User: The target is a G-D-S-L family lipolytic protein from Nocardiaceae.

Target sequence: MGMDDVRVCFVGDSFVAGVGDSEFLGWTGRLAAGVSETALTAYNLGVRRQTSSDIRGRWRNECAQRLPADVDRRVVFSFGVNDTTVEGDGPRVDPEVSVENLAAILAECAASGWRALVVGPPPIDDVDQNARTAALDRRFAAVCRSAGVAYVPVVDALVADPVWMQQVRDGDGAHPDSGGYRALAELVRPTWEKWTAHPASPEREAAAPRTPES

Starting minibinder: HKKRFTDEQREDNTVQLVYFKAILDFQKRLAKESGSKKLQKMYREAKKAYNEAKGVLEDIINNGANAEKEFVRKFEAFYKKFEKLKKILYAGR

Here is the predicted structure of the unmutated complex.
Amino acid sequence: MGMDDVRVCFVGDSFVAGVGDSEFLGWTGRLAAGVSETALTAYNLGVRRQTSSDIRGRWRNECAQRLPADVDRRVVFSFGVNDTTVEGDGPRVDPEVSVENLAAILAECAASGWRALVVGPPPIDDVDQNARTAALDRRFAAVCRSAGVAYVPVVDALVADPVWMQQVRDGDGAHPDSGGYRALAELVRPTWEKWTAHPASPEREAAAPRTPES
Amino acid sequence: HKKRFTDEQREDNTVQLVYFKAILDFQKRLAKESGSKKLQKMYREAKKAYNEAKGVLEDIINNGANAEKEFVRKFEAFYKKFEKLKKILYAGR
Repeated sequence: MGMDDVRVCFVGDSFVAGVGDSEFLGWTGRLAAGVSETALTAYNLGVRRQTSSDIRGRWRNECAQRLPADVDRRVVFSFGVNDTTVEGDGPRVDPEVSVENLAAILAECAASGWRALVVGPPPIDDVDQNARTAALDRRFAAVCRSAGVAYVPVVDALVADPVWMQQVRDGDGAHPDSGGYRALAELVRPTWEKWTAHPASPEREAAAPRTPES
Repeated sequence: HKKRFTDEQREDNTVQLVYFKAILDFQKRLAKESGSKKLQKMYREAKKAYNEAKGVLEDIINNGANAEKEFVRKFEAFYKKFEKLKKILYAGR
């Protein structure tokens, strides 16, 4: 199947920007570089320190400038570490608000006909924050299930990945170097390849509450 | 003989309703922009059904109500109205 013009915006925070990667590819560049049979344009729209609230406020306008109506329009989102960062009395974004922000973003994608993929927030060198991030990861996965959007959880795998964790510790406590970003890219790659190869979204089952006997 | 939702199922259902609320908010905007009184009425009916389903789930979560079958029935009624409206609003998108 010929995909004539596929354009992808990678939207998120410093991890999307690839901060700390001495090769300047991040996980996004490594994924994009592997695409060989598609005319792919990839835009990196990572912004350091941004929360889900910040991203909700900018993503649509920025993507609209890059994704005109006559191309295959796709957006990859990854955020949440900055939401779980504690400042003063609590996290920068209330977890309930983080969930609402992702839900609103994905609702807009669905209404606009833009294909979405979501990559979960990664761990840093802070055990308490990683627990908050893992809790948020589970809720983000549930939003994506409801929306019929592919979700790649990464926090549990990367907290157990010695390259990721050592490079984060050796760096600034949050950002790895090239080895860590390569590990993250490899977690995403199977989903990314399947997602980029298909011009149409998979069929969705009718949404229904999950019950033991439904 | 009814089965009770697990903690995980209650959380999943709560998050699912957050997602549908986000879609309903967008559908409200589209119905208003259309100028169609019919579509605005369809939105209000879908929102009312949403609120009824949410109310049952809140009763299960907050008060331990044994109402899981009622929630499923109310959610299905909401979803039927929601899908009908979605198809009309998103035609040609």

Reply: Every verdict on binding comes from a predicted interface score, and the structures too are computed, not measured.

User: What does Q9D do in the binder's helix 1?

Reply: It is about level with the start by the score. Q9 rests against target P212, while the shorter aspartate finds no steady partner, so that contact seems dispensable. The start remains the current lead.

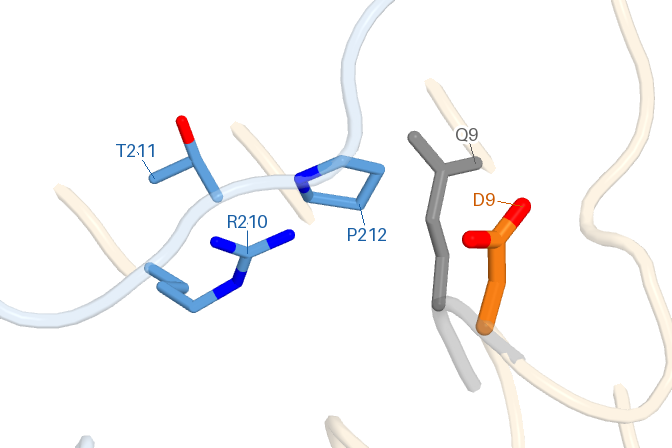
Q9D, with the old side chain gray, the new one orange, and target R210, T211 and P212 blue. Dashes in these pictures mark polar contacts in a single prediction; the discussion ignores those that don't recur across predictions.

User: And V18K, further along that helix?

Reply: That swap is far inferior by the score and is dropped. V18 lies against target E100, and lysine forms salt bridges with target E96 and E100, while binder Q9 and F75 lose contacts elsewhere. The charges match, but a long, charged side chain may fit poorly where compact valine sits against the target helix.

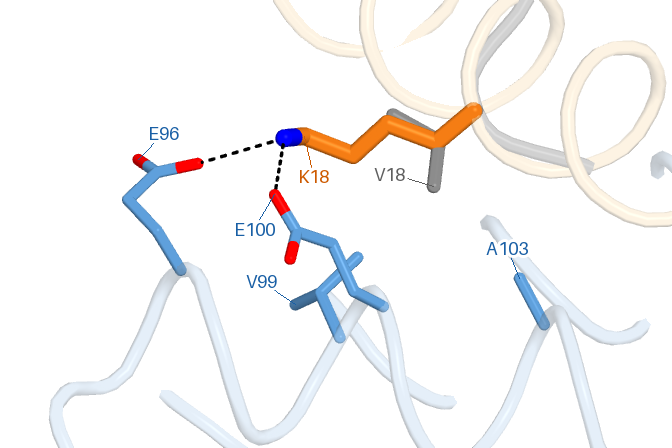
V18K beside target E96, V99, E100 and A103.

User: How does F20Y fare, also in helix 1?

Reply: By the score, little changes. F20 only grazes target A207, and tyrosine, with its added hydroxyl, hydrogen bonds to that residue's backbone. The bond may merely replace one with water, and F20 stays.

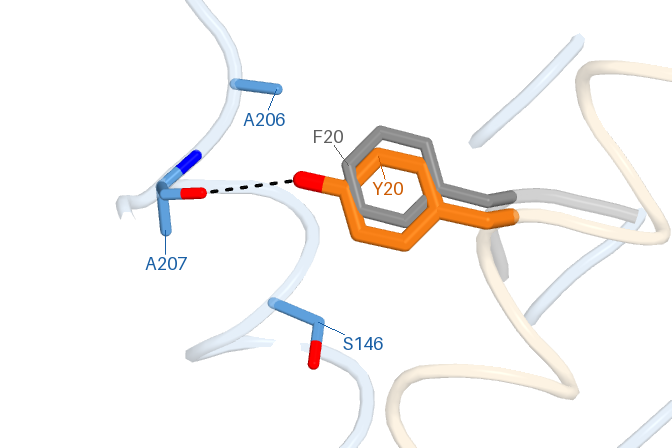
F20Y near target S146, A206 and A207.

User: What about K3H, in the binder's opening loop?

Reply: It roughly ties with the current lead and is not kept. K3 leans on target P212 and forms a salt bridge with E213. Histidine holds neither contact, which suggests they contribute little.

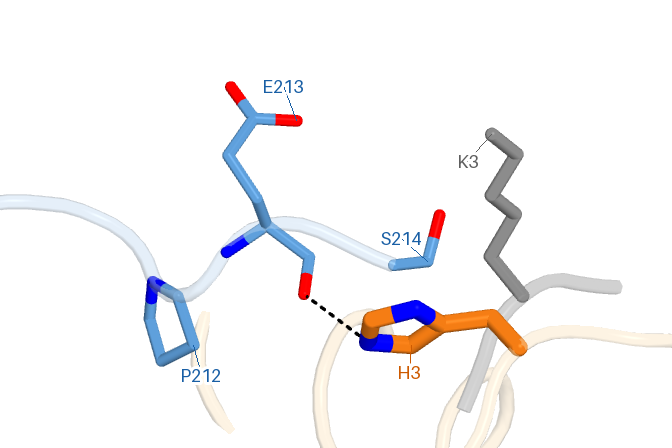
K3H with target P212, E213 and S214.

User: What comes of F75Y in helix 3?

Reply: The score is much the same, so F75 stays. Either ring sits against target A208 and P209, and tyrosine adds a hydrogen bond to the backbone of target A207. As at binder position 20, that bond brings no predicted benefit.

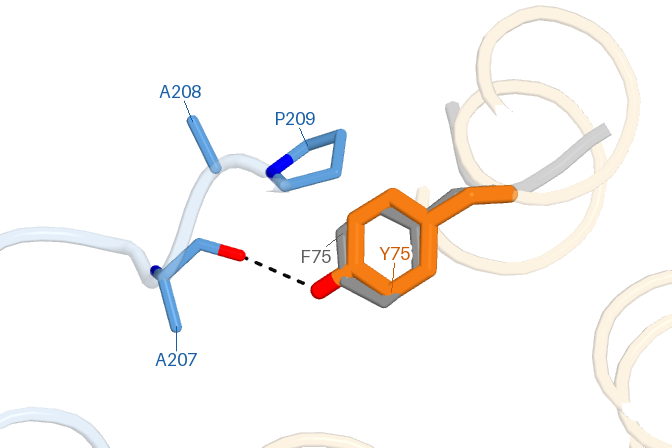
F75Y alongside target A207, A208 and P209.

User: And N13S in helix 1?

Reply: This step is also even by the score, and N13 stays. Asparagine brushes target P209 and R210, whereas the smaller serine has no lasting contact. Elsewhere on that target loop, binder Y79 gains a contact while K3, F5 and F75 lose some.

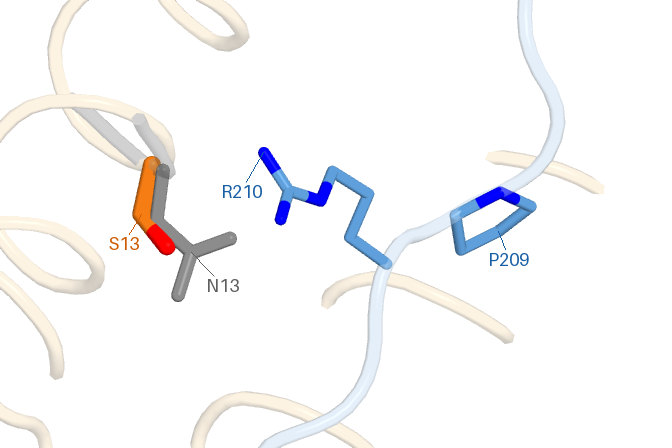
N13S near target P209 and R210.

User: Back in the opening loop, what does K3R do?

Reply: It scores on a par with the current lead and is set aside. Arginine keeps the positive charge yet loses lysine's contacts with target P212 and E213. The binder shifts, bringing its N13 to target P212 and its Q16 to target R210, perhaps offsetting contacts lost along the same loop.

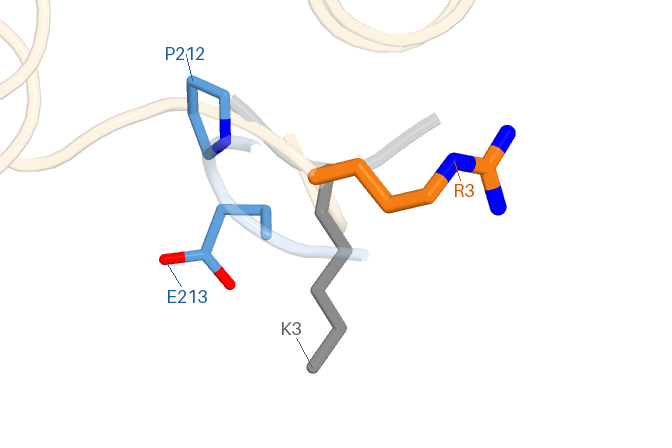
K3R with target P212 and E213.

User: How about V18H in helix 1?

Reply: By the score it is far inferior, so V18 stays. Histidine keeps the contact with target E100, reaches V99 and hydrogen bonds to E96. Both histidine and lysine add contacts here and fare badly, so the site appears to prefer a compact, nonpolar side chain, though the contacts alone do not show why.

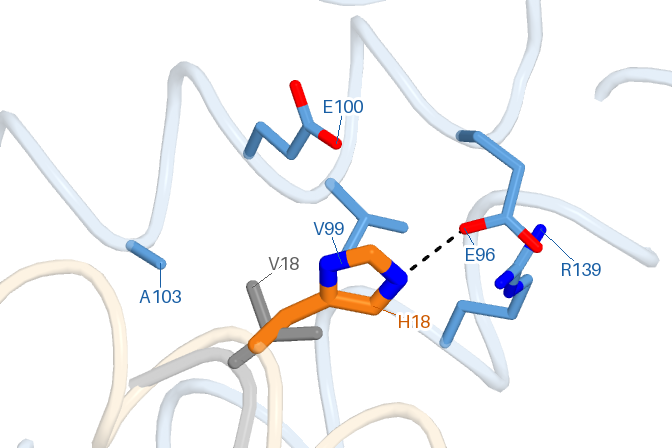
V18H among target E96, V99, E100, A103 and R139.

User: And K3N in the opening loop?

Reply: The score hardly moves, and K3 is retained. Asparagine gives up the contacts with target P212 and E213, as histidine and arginine do. The salt bridge from this position looks optional.

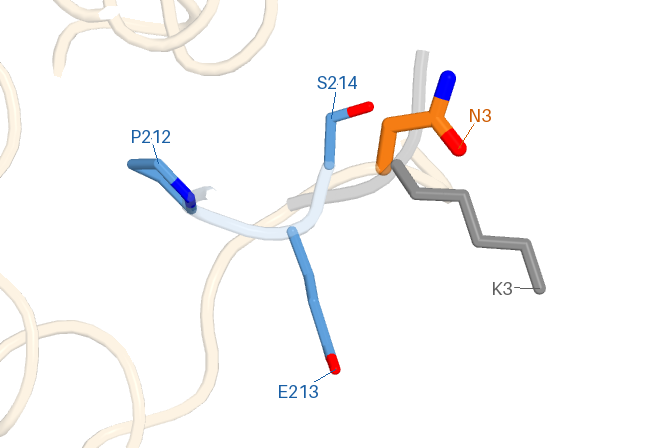
K3N near target P212, E213 and S214.

User: What happens with V15I in helix 1?

Reply: It is superior by the score and becomes the current lead. Valine touches target A142 and V143, and isoleucine keeps both while extending to V99 and R139. Its extra carbon probably fills a largely nonpolar space between two target helices, while preserving valine's branched shape.

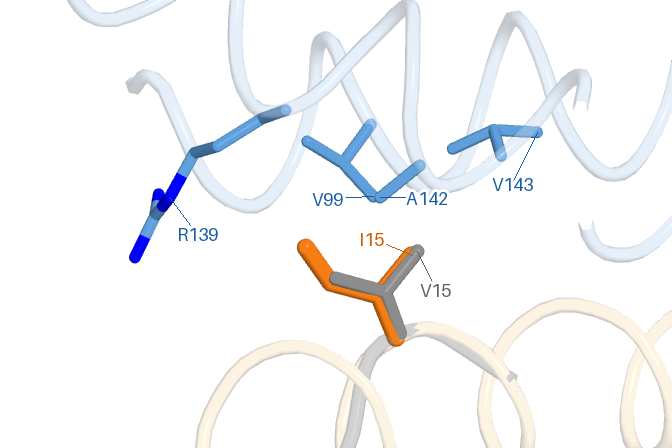
V15I with target V99, R139, A142 and V143.

User: With I15 in place, what does A22R do in the same helix?

Reply: The result is far inferior by the score, and A22 stays. Alanine sits against target A103. Arginine spreads over target E100, A103 and A104 and forms a salt bridge with E100, but also comes near the positive target R56. Repulsion and crowding are plausible causes, and binder N13, F71 and F75 lose contacts too.

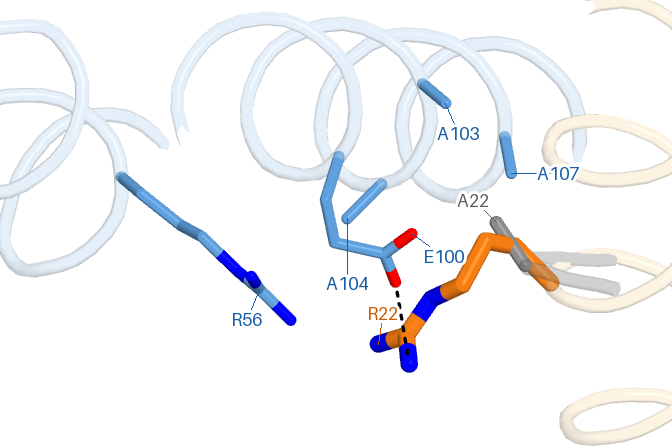
A22R among target R56, E100, A103, A104 and A107.

User: And K86R in helix 3?

Reply: It is about equal by the score and is not adopted. K86 forms a salt bridge with target E205, which arginine fails to hold despite the same charge. That pairing seems to matter little.

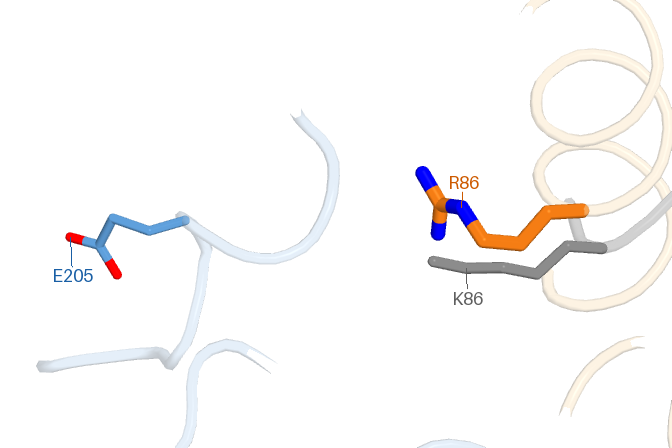
K86R beside target E205.

User: What about E8D, early in helix 1?

Reply: No real difference shows in the score, so E8 stays. Glutamate pairs with target R138, and aspartate, a carbon shorter, presumably cannot reach. This salt bridge also looks expendable.

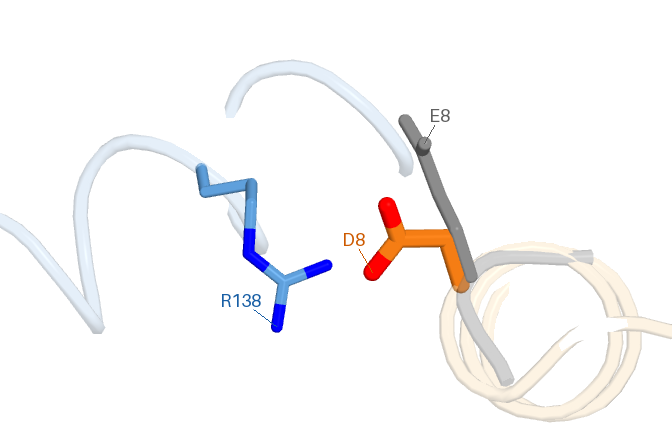
E8D beside target R138.

User: How does E68W do in helix 3?

Reply: It comes out level with the current lead. E68 touches target P212, while tryptophan covers T211 through E213. Covering more of the target's tail earns nothing, possibly because that stretch is exposed and mobile, and E68 remains.

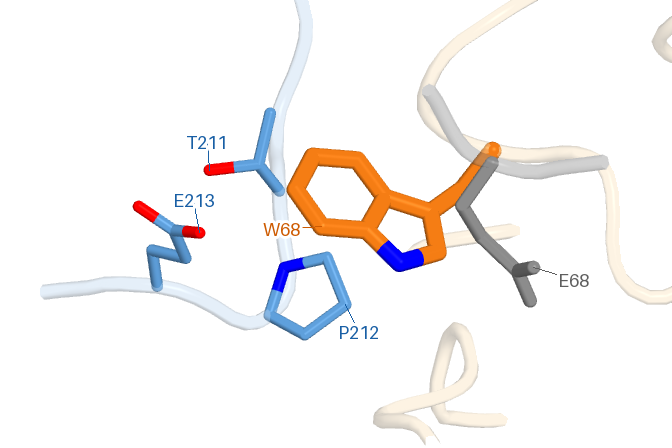
E68W with target T211, P212 and E213.

User: And V72Q, a turn along that helix?

Reply: This step is neutral by the score and is not carried forward. Valine rests on target T211, which the polar glutamine only skims. A snug nonpolar contact seems unnecessary here.

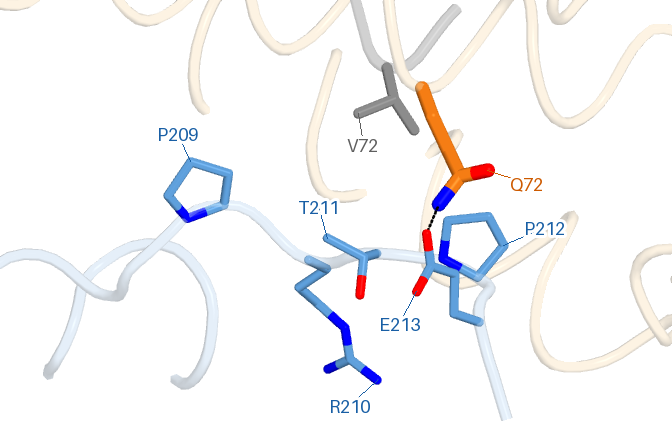
V72Q along target P209 through E213.

User: What does F26V do in helix 1?

Reply: By the score this swap is superior, and it joins I15 in the current lead. Phenylalanine lies against target E108 and A111, whereas valine meets A107 and E108. Binder Y90 also gains target A110, while binder F71 and F75 lose loop contacts. The smaller side chain may let the binder settle better against this alanine-rich target helix.

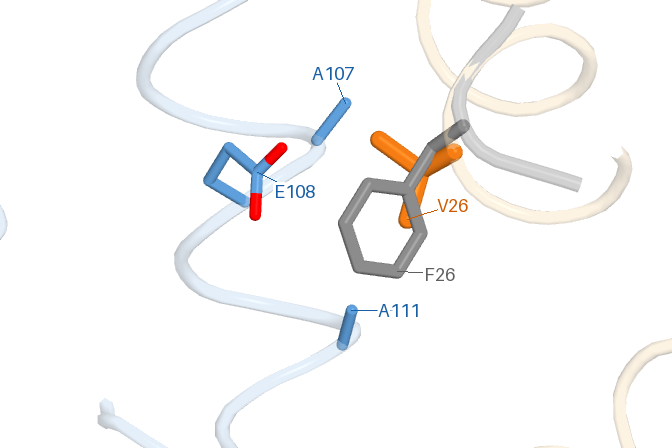
F26V facing target A107, E108 and A111.

User: On that design, how does F20Q fare in helix 1?

Reply: It scores about the same, so F20 stays. In the current lead the ring touches target A206, and glutamine has no stable partner. Binder I15 also slips from target V99, and binder Y90 from target A110, so neither contact is likely to explain the earlier gains alone.

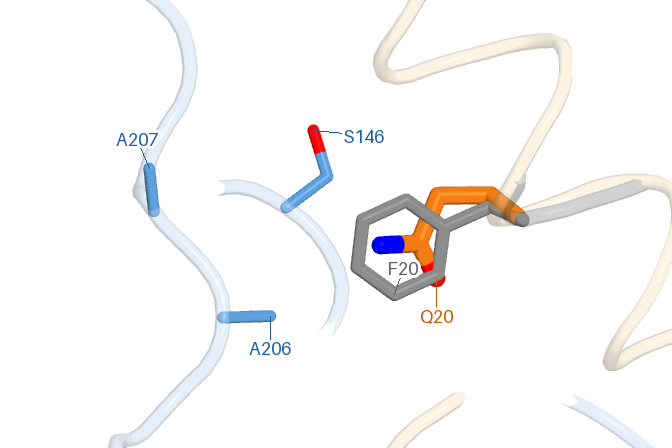
F20Q near target S146, A206 and A207.

User: And R4D in the opening loop?

Reply: The score is essentially unchanged, and R4 stays. Neither residue steadily touches the target, which probably explains why reversing the charge is tolerated. Binder Q9 loses its hydrogen bond to the backbone of target T211 at no evident cost.

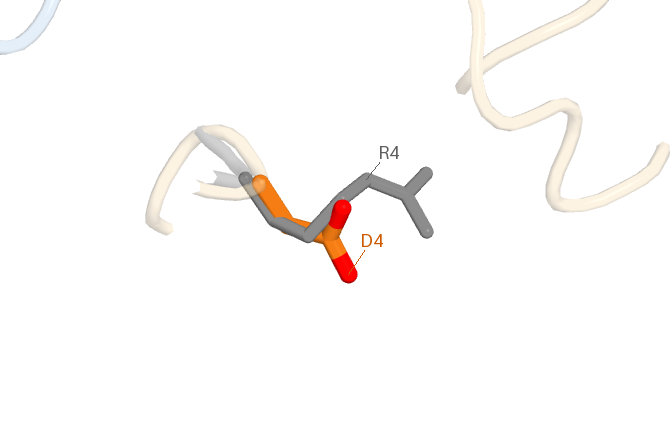
R4D, with no target residue close enough to draw.

User: Which design is best overall?

Reply: The one carrying V15I and F26V. It is far superior to the start by the score, and its interface is predicted with confidence.

Its sequence: HKKRFTDEQREDNTIQLVYFKAILDVQKRLAKESGSKKLQKMYREAKKAYNEAKGVLEDIINNGANAEKEFVRKFEAFYKKFEKLKKILYAGR

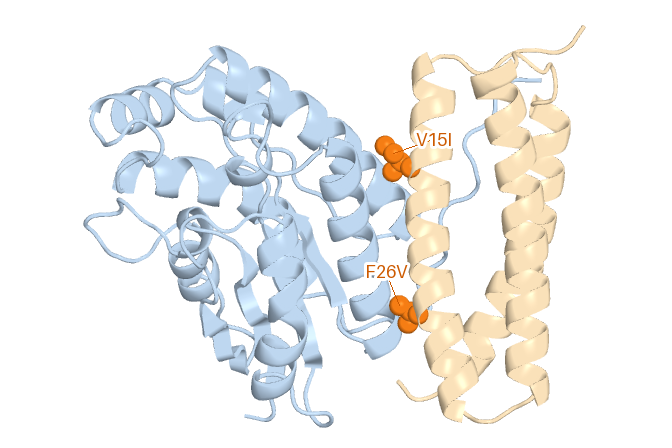
The whole final complex, with the target pale blue, the binder pale orange, and binder I15 and V26 as orange spheres.

User: What does this target want from a binder?

Reply: The predictions favor a closely fitted nonpolar face on binder helix 1. Position 15 does better with isoleucine than valine, amid target V99, R139, A142 and V143, and position 26 does better with valine than phenylalanine, against target A107 and E108. Positions 18 and 22 favor compact valine and alanine. The larger polar or charged residues tried there are the ones to avoid, even though they add salt bridges or hydrogen bonds.

Binder Y19 and I23 complete that face, around target A103 to A107, while binder E11, D12 and R29 pair with target R139, R145 and E108 respectively. No swap tests these, so their preferences remain open.

The binder's opening loop and helix 3 meet the target's tail, where gaining or losing contacts makes little difference. Predicted binding appears to depend most on side chains of a fitting size against the target's helices.